Designing a minibinder against ribosomal protein uL5

The target is large ribosomal subunit protein uL5.

Target sequence: MKRIQKLYTDEVKSKLLEEFGYKNIMQVPKIEKINVNVGMGESLNNKNAIEAMQGDLTLITGQKPVVTRAKISIANFNLREGMRVGLRVTLRSKRMWDFWDRLVNLSLPRIRDFRGLSRKSFDGNGNYNLGITEHIIFPEIDYGKVDKIRGFQITIVTSAKNDQEGLRLLQLLGMPFVEVNNG

Starting binder: QSLEEKILDEISEAVSKQLEKEKDDPEARQELLFEFQNLVQILMDRSPLSPDTLKKAREEWRRLLRAIQ

Here is the predicted structure of the unmutated complex.
Amino acid sequence: MKRIQKLYTDEVKSKLLEEFGYKNIMQVPKIEKINVNVGMGESLNNKNAIEAMQGDLTLITGQKPVVTRAKISIANFNLREGMRVGLRVTLRSKRMWDFWDRLVNLSLPRIRDFRGLSRKSFDGNGNYNLGITEHIIFPEIDYGKVDKIRGFQITIVTSAKNDQEGLRLLQLLGMPFVEVNNG
Amino acid sequence: QSLEEKILDEISEAVSKQLEKEKDDPEARQELLFEFQNLVQILMDRSPLSPDTLKKAREEWRRLLRAIQ
């Protein structure tokens, strides 16, 4: 069992049960999956850029991303259905817990002038969205070999019914949210 | 209205329209949200967006997130 999964099972689950008064253990919120998504505009016609970022994301996540293609056409944008628009990887189970641990404990503290994550980036249903502007915050990336610093978006999908429960779940799992003065 | 704002509006409208057509398919609805993210990122890669346009993009993202409920 992964370190953070064990923390959830042994400590976080029971603490959430106590704080929110769920009727049974199956109602306690959990992280279901983590989506990592990259839009790649300058690489639509540059296969080498796509392959380089696929390599970087594989190092970061431990899983090879898929190439995403447009499902809609936008005339003023010169976008047609089927064009490559990005990369995505969906992390579940073992790889999800490993990624969470590295993200929260190794990568987020490396953000320049990091003061905490916004508490307002929840979607209303307990899911959290986080933007990373520089992928080099991940120690797996050798910044000496990076040809271009790229950002990506992380979506943490939870079983929480609302943002308050989602926020508390992620807090207890170590997510470094901005401290709030409730004065 | 800037060209970037017009393109953002077109992206938002196209995604919203497809969401209405996919109301019975939660996975397809989630895929449309990822497409919105990708298209906005491509727009940002091609052109610097004003702070107002960036704020609008974030608001549209949140609106679409709620719409897939």

All structures and binding outcomes here are computed predictions, not measurements.

Problem: Would you expect Val15Ile + Trp61Tyr + Leu65Arg to help the binder engage the target?

Solution: Yes, it is predicted to help, and all three swaps are kept. In the binder's first helix, Ile15 packs against target Ile72, which valine only grazed. In the third, Tyr61 preserves the contact with target Asn129, while Arg65 adds a salt bridge to target Asp123 that leucine could not form. Any of these may contribute.

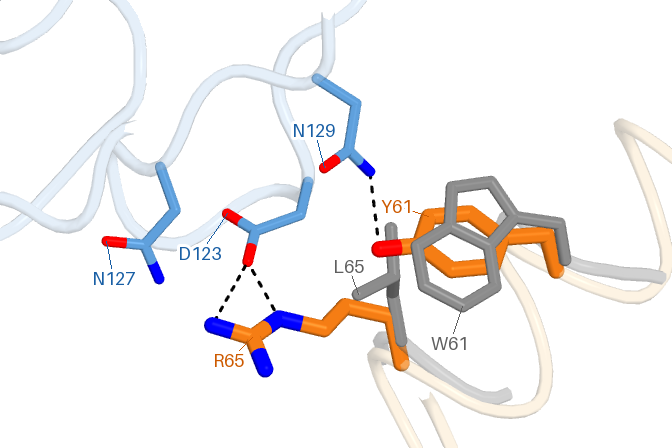
Leu65Arg and Trp61Tyr near target Asp123, Asn127 and Asn129, with old side chains gray, new ones orange and target residues blue. In every panel, a dashed line is a polar contact in that particular model; the description keeps to bonds found in a majority of the models.

Problem: Should the Leu39Gln + Gln69Asn variant bind worse than the best design so far?

Solution: Yes, it is predicted to bind worse. Leu39, in the binder's second helix, rests against target Ile72, Phe77, Leu79 and Val85. Glutamine trades that packing for a hydrogen bond to Ile72's backbone, probably a poor exchange in so oily a site. At the binder's end, Asn69 retains a bond to target Asn125 and adds one to target Asp123's backbone.

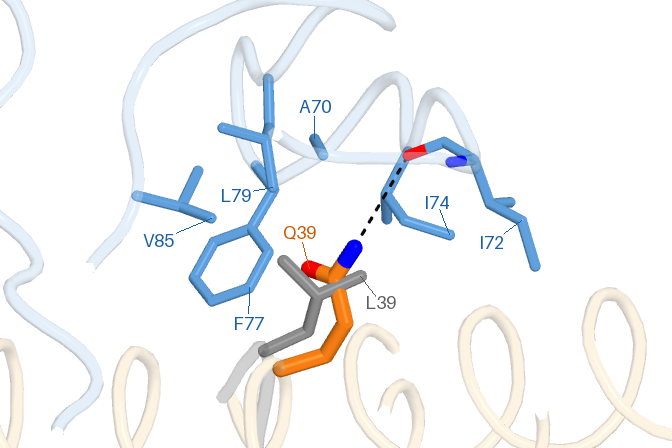
Leu39Gln among target Ile72, Phe77, Leu79 and Val85.

Problem: Is the Tyr61His variant predicted to be the better binder?

Solution: No, it is predicted to be comparable, and tyrosine stays. The smaller histidine hardly reaches target Asn129, suggesting that close packing there is dispensable.

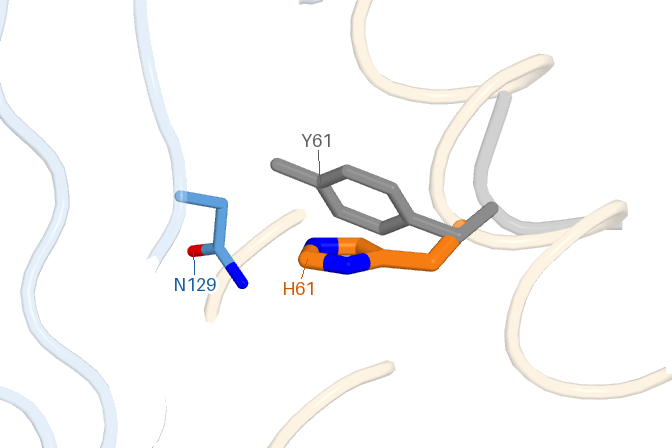
Tyr61His beside target Asn129.

Problem: Would you expect Ala28Gly to loosen the binder's hold?

Solution: No, the predicted hold tightens, and the swap is kept. Ala28, in the second helix, had no lasting target contact, whereas glycine's backbone hydrogen-bonds to target Lys71. Binder Glu22 also gains a salt bridge to that lysine. Removing the methyl group may let it settle closer.

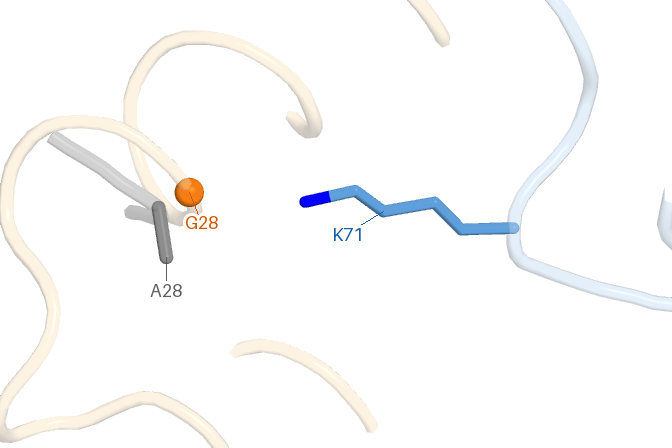
Ala28Gly beside target Lys71.

Problem: Should Ala14Ile + Gln37His + Tyr61Leu help engagement?

Solution: No, it is predicted to hinder it greatly. Binder position 14 still touches target Ile72, but His37 exchanges hydrogen bonds to target Asn37 and Asn129 for one to target Gln153, and Leu61 loses target Asn129. Binder Glu22 and Gly28 also release target Lys71. The damage cannot be assigned to one swap.

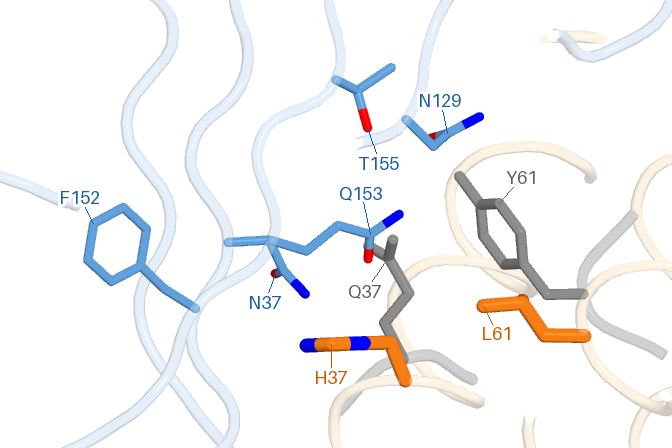
Gln37His and Tyr61Leu near target Asn37, Asn129 and Gln153.

Problem: Would Ile7Met + Glu22Gln bind worse than the best design so far?

Solution: Yes, far worse in the prediction. In the first helix, Met7 packs on target Phe77 as isoleucine did. Neutral Gln22 cannot keep the salt bridge to target Lys71, and binder Gly28's bond to that lysine disappears too. The missing charge is a plausible cause, though it is not tested alone.

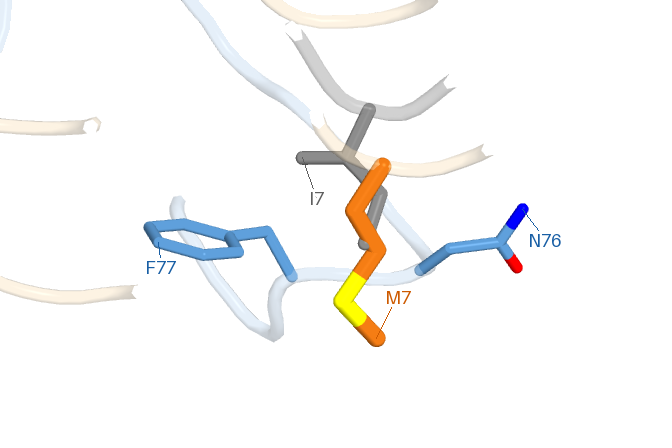
Ile7Met near target Asn76 and Phe77.

Problem: Is Phe34Val + Leu43Ala predicted to make the better binder?

Solution: No, it is predicted to be much worse. Both swaps shrink second-helix side chains. Phe34 spanned target Asn35, Asn37 and Arg88, but valine reaches only Asn37. Ala43 still touches target Phe77. Binder Gln37 and Asn38 lose hydrogen bonds, suggesting that the helix sits less snugly.

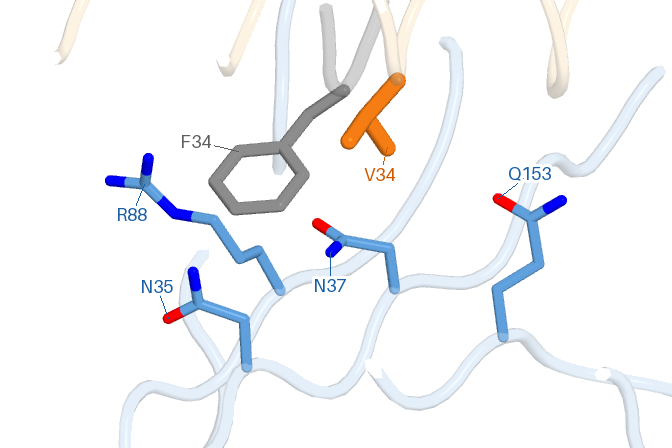
Phe34Val near target Asn35, Asn37 and Arg88.

Problem: Would you expect Gly28Gln to loosen the hold?

Solution: Yes, the modelled hold loosens. Glutamine hydrogen-bonds to target Lys71 in place of glycine's backbone, and binder Gln18 loses its packing on target Ile72. Since alanine also trails glycine, this spot seems to prefer no side chain.

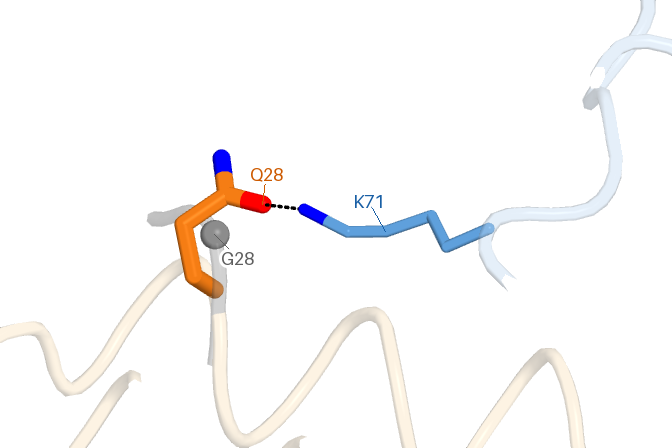
Gly28Gln beside target Lys71.

Problem: Would you expect Leu32Tyr to help the binder engage?

Solution: No, it is predicted to hinder engagement. Either residue packs against target Lys71 from the second helix, but with tyrosine, binder Glu22 and Gly28 both lose their bonds to it. The bulky ring may displace the lysine.

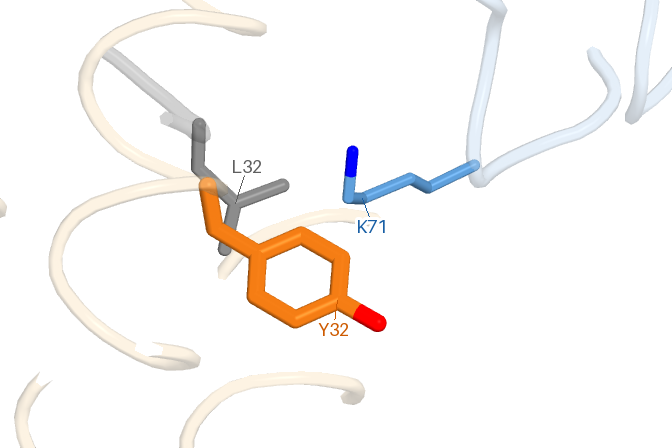
Leu32Tyr beside target Lys71.

Problem: Should the Glu10Tyr + Ile15Lys variant bind worse than the best design so far?

Solution: Yes, it is predicted to be far worse, with no reliable bound arrangement to inspect. Glu10 had hydrogen-bonded to target Asn76, and Ile15 had packed against target Ile72. Putting a charge against that hydrophobic side chain could be costly, although either swap may be responsible.

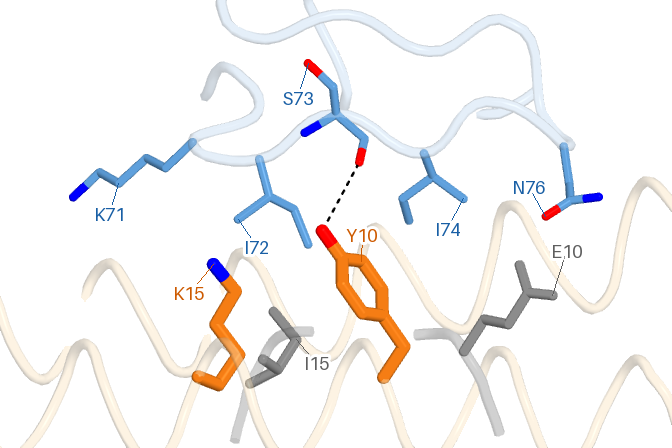
Glu10Tyr and Ile15Lys near target Ile72, Ile74 and Asn76.

Problem: Is the Leu32Met + Glu35Asp variant predicted to bind better?

Solution: No, it is predicted to bind much worse. Met32 maintains the packing on target Lys71. Glu35, in the second helix, hydrogen-bonded to the backbone of target Lys71 and Ile72, while aspartate only brushes the surface. It has the same charge but is one carbon shorter, so reach probably matters.

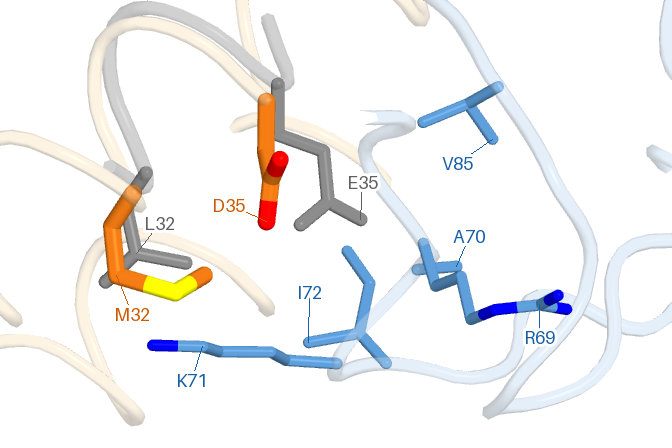
Glu35Asp and Leu32Met near target Ala70, Lys71 and Ile72.

Problem: Would you expect Asn38Thr + Leu39Pro to loosen the hold?

Solution: Yes, the predicted hold loosens greatly, and no trustworthy placement emerges. Binder Asn38 had bonded to target Asn37, Thr68 and the Gly39 backbone, while binder Leu39 filled the hydrophobic patch. Proline lacks the backbone hydrogen that a helix needs and may distort this central stretch.

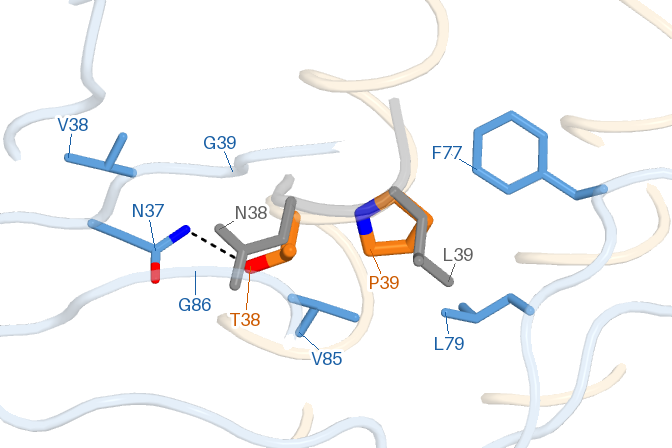
Asn38Thr and Leu39Pro near target Asn37, Gly39, Phe77 and Val85.

Problem: Should Leu39Phe help the binder engage the target?

Solution: No, it is predicted to hinder engagement. The ring keeps target Ile72 and Leu79 and reaches Ala70 and Ile74, but gives up Phe77 and Val85. The patch appears to select for shape as well as hydrophobicity.

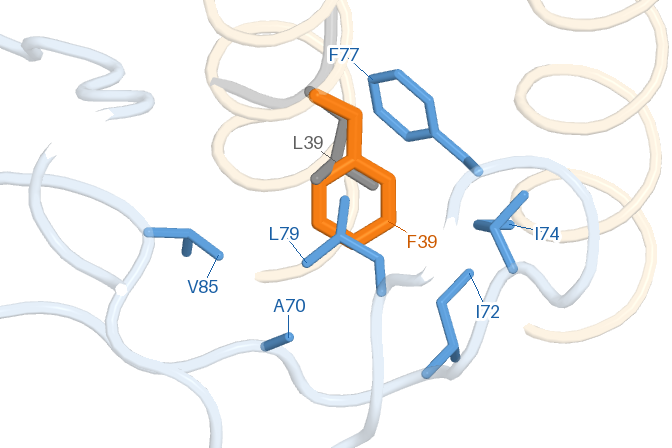
Leu39Phe among target Ala70, Ile72, Ile74, Phe77, Leu79 and Val85.

Problem: Would Glu10Lys + Ala14Leu + Leu39Trp bind worse than the best design so far?

Solution: Yes, it is predicted to be worse. Trp39 retains leucine's partners and adds target Ile74, and Leu14 still meets target Ile72. However, Lys10 drops the hydrogen bond to target Asn76, and binder Gln18 slips off target Ile72. The lost bond or crowding could outweigh the extra packing.

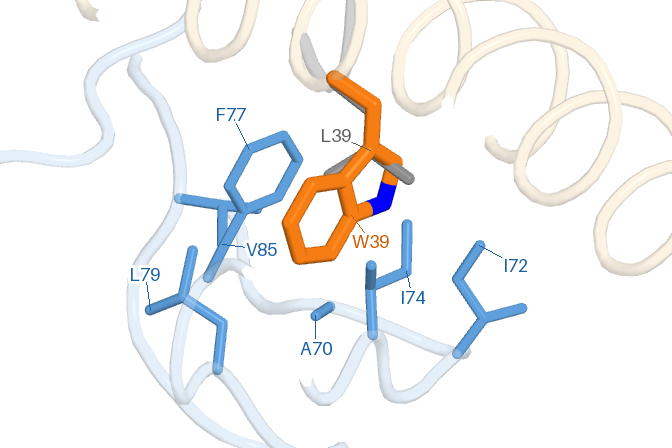
Leu39Trp among target Ile72, Ile74, Phe77, Leu79 and Val85.

Problem: Is Glu22Asp + Leu43Thr + Tyr61Phe predicted to make the better binder?

Solution: No, it is predicted to be far worse. Asp22 keeps the salt bridge to target Lys71, and Phe61 still packs on target Asn129. Small, polar Thr43 scarcely meets target Phe77, which leucine packed against. That loss is a reasonable suspect, along with binder Gln37's lost bond to target Asn37.

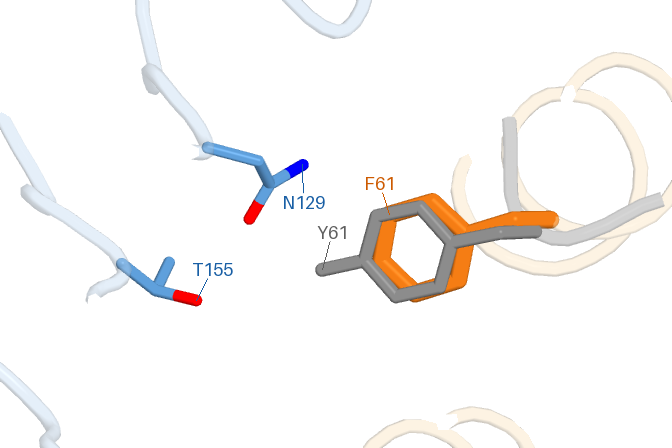
Tyr61Phe near target Asn129 and Thr155.

Problem: Would you expect Ile7Tyr + Ile11Phe to loosen the hold?

Solution: Yes, it loosens in the model. Both rings preserve the first helix's packing, Tyr7 on target Phe77 and Phe11 on target Ile74 and Phe77, and Tyr7 adds a bond to target Asn76's backbone. Yet binder Phe34 and Gln37 lose their bonds to target Asn37, so the added bulk may shift the binder.

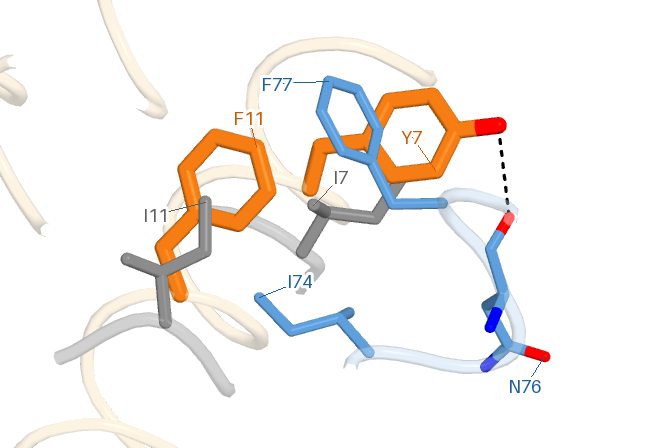
Ile11Phe and Ile7Tyr near target Ile74, Asn76 and Phe77.

Problem: Would you expect Leu3Arg + Asn38Gln to help engagement?

Solution: Yes, it is predicted to help, and both swaps are kept. Binder position 3 has no stable target contact before or after. The longer Gln38 keeps hydrogen bonds to target Asn37 and Thr68, replaces the bond to target Gly39's backbone with bonds to those of Val38 and Leu87, and packs against target Val85. Its reach is the likelier explanation, though neither swap is tested alone.

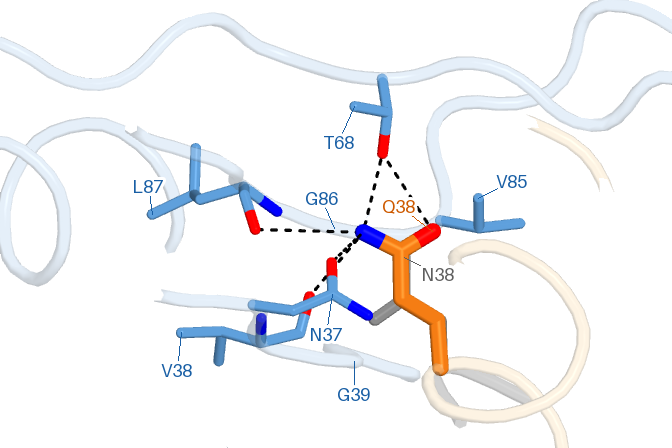
Asn38Gln among target Asn37, Val38, Thr68, Val85 and Leu87.

Problem: Should Phe34Ile + Asp52Ala bind worse than the best design so far?

Solution: No, predicted binding is about the same, and neither swap is kept. Ile34 retains packing on target Asn37 and Arg88 but loses Asn35 and the backbone hydrogen bond to Asn37. New bonds from binder Gln37 to target Asn129 and binder Gln41 to target Gln153 may compensate. Position 52, in the third helix, stays clear of the target.

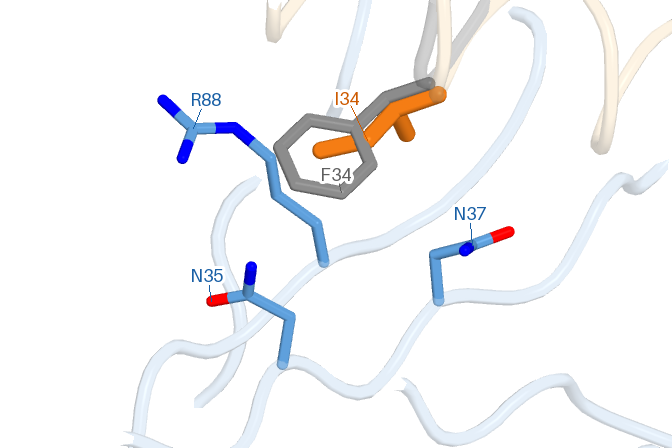
Phe34Ile near target Asn35, Asn37 and Arg88.

The best design overall carries Leu3Arg + Val15Ile + Ala28Gly + Asn38Gln + Trp61Tyr + Leu65Arg. It is predicted to bind far better than the starting binder, with a confidently modelled interface.

Final binder: QSREEKILDEISEAISKQLEKEKDDPEGRQELLFEFQQLVQILMDRSPLSPDTLKKAREEYRRLRRAIQ

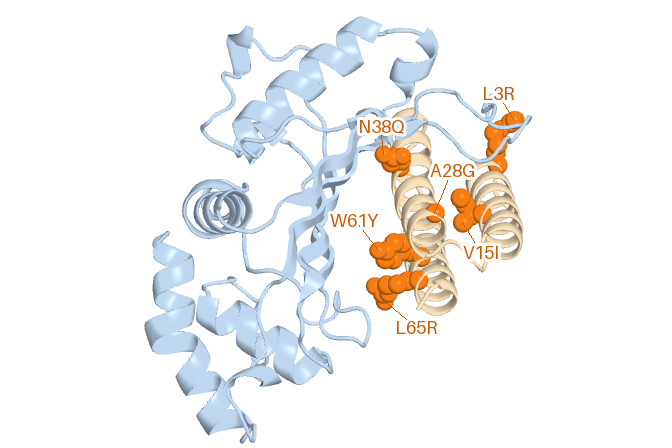
The final complex, with the target pale blue, the binder pale orange and side chains that differ from the start as orange spheres.

The predictions favor aliphatic side chains over the target's hydrophobic patch of Ile72, Ile74, Phe77, Leu79 and Val85, supplied by binder Ile7, Ile11, Ile15, Leu39, Ile42 and Leu43. Around target Lys71, they favor an acid at binder position 22, glycine at 28, leucine at 32 and a glutamate at 35 that reaches the target backbone.

Along the target's strands, the favored binder has a sizeable hydrophobic residue at 34 and hydrogen-bonding glutamines at 37 and 38. At the edges, binder Glu10 meets target Asn76 and binder Arg65 faces target Asp123, while position 61 tolerates tyrosine or histidine.

The predictions argue against crowding target Lys71, shortening binder residues 35 or 43, putting proline in the second helix, and bringing polar groups or larger rings onto the hydrophobic patch. Many of these warnings come from combined swaps, so they are less certain than the preferences for glycine at 28 and for leucine over aromatic rings at 32 and 39.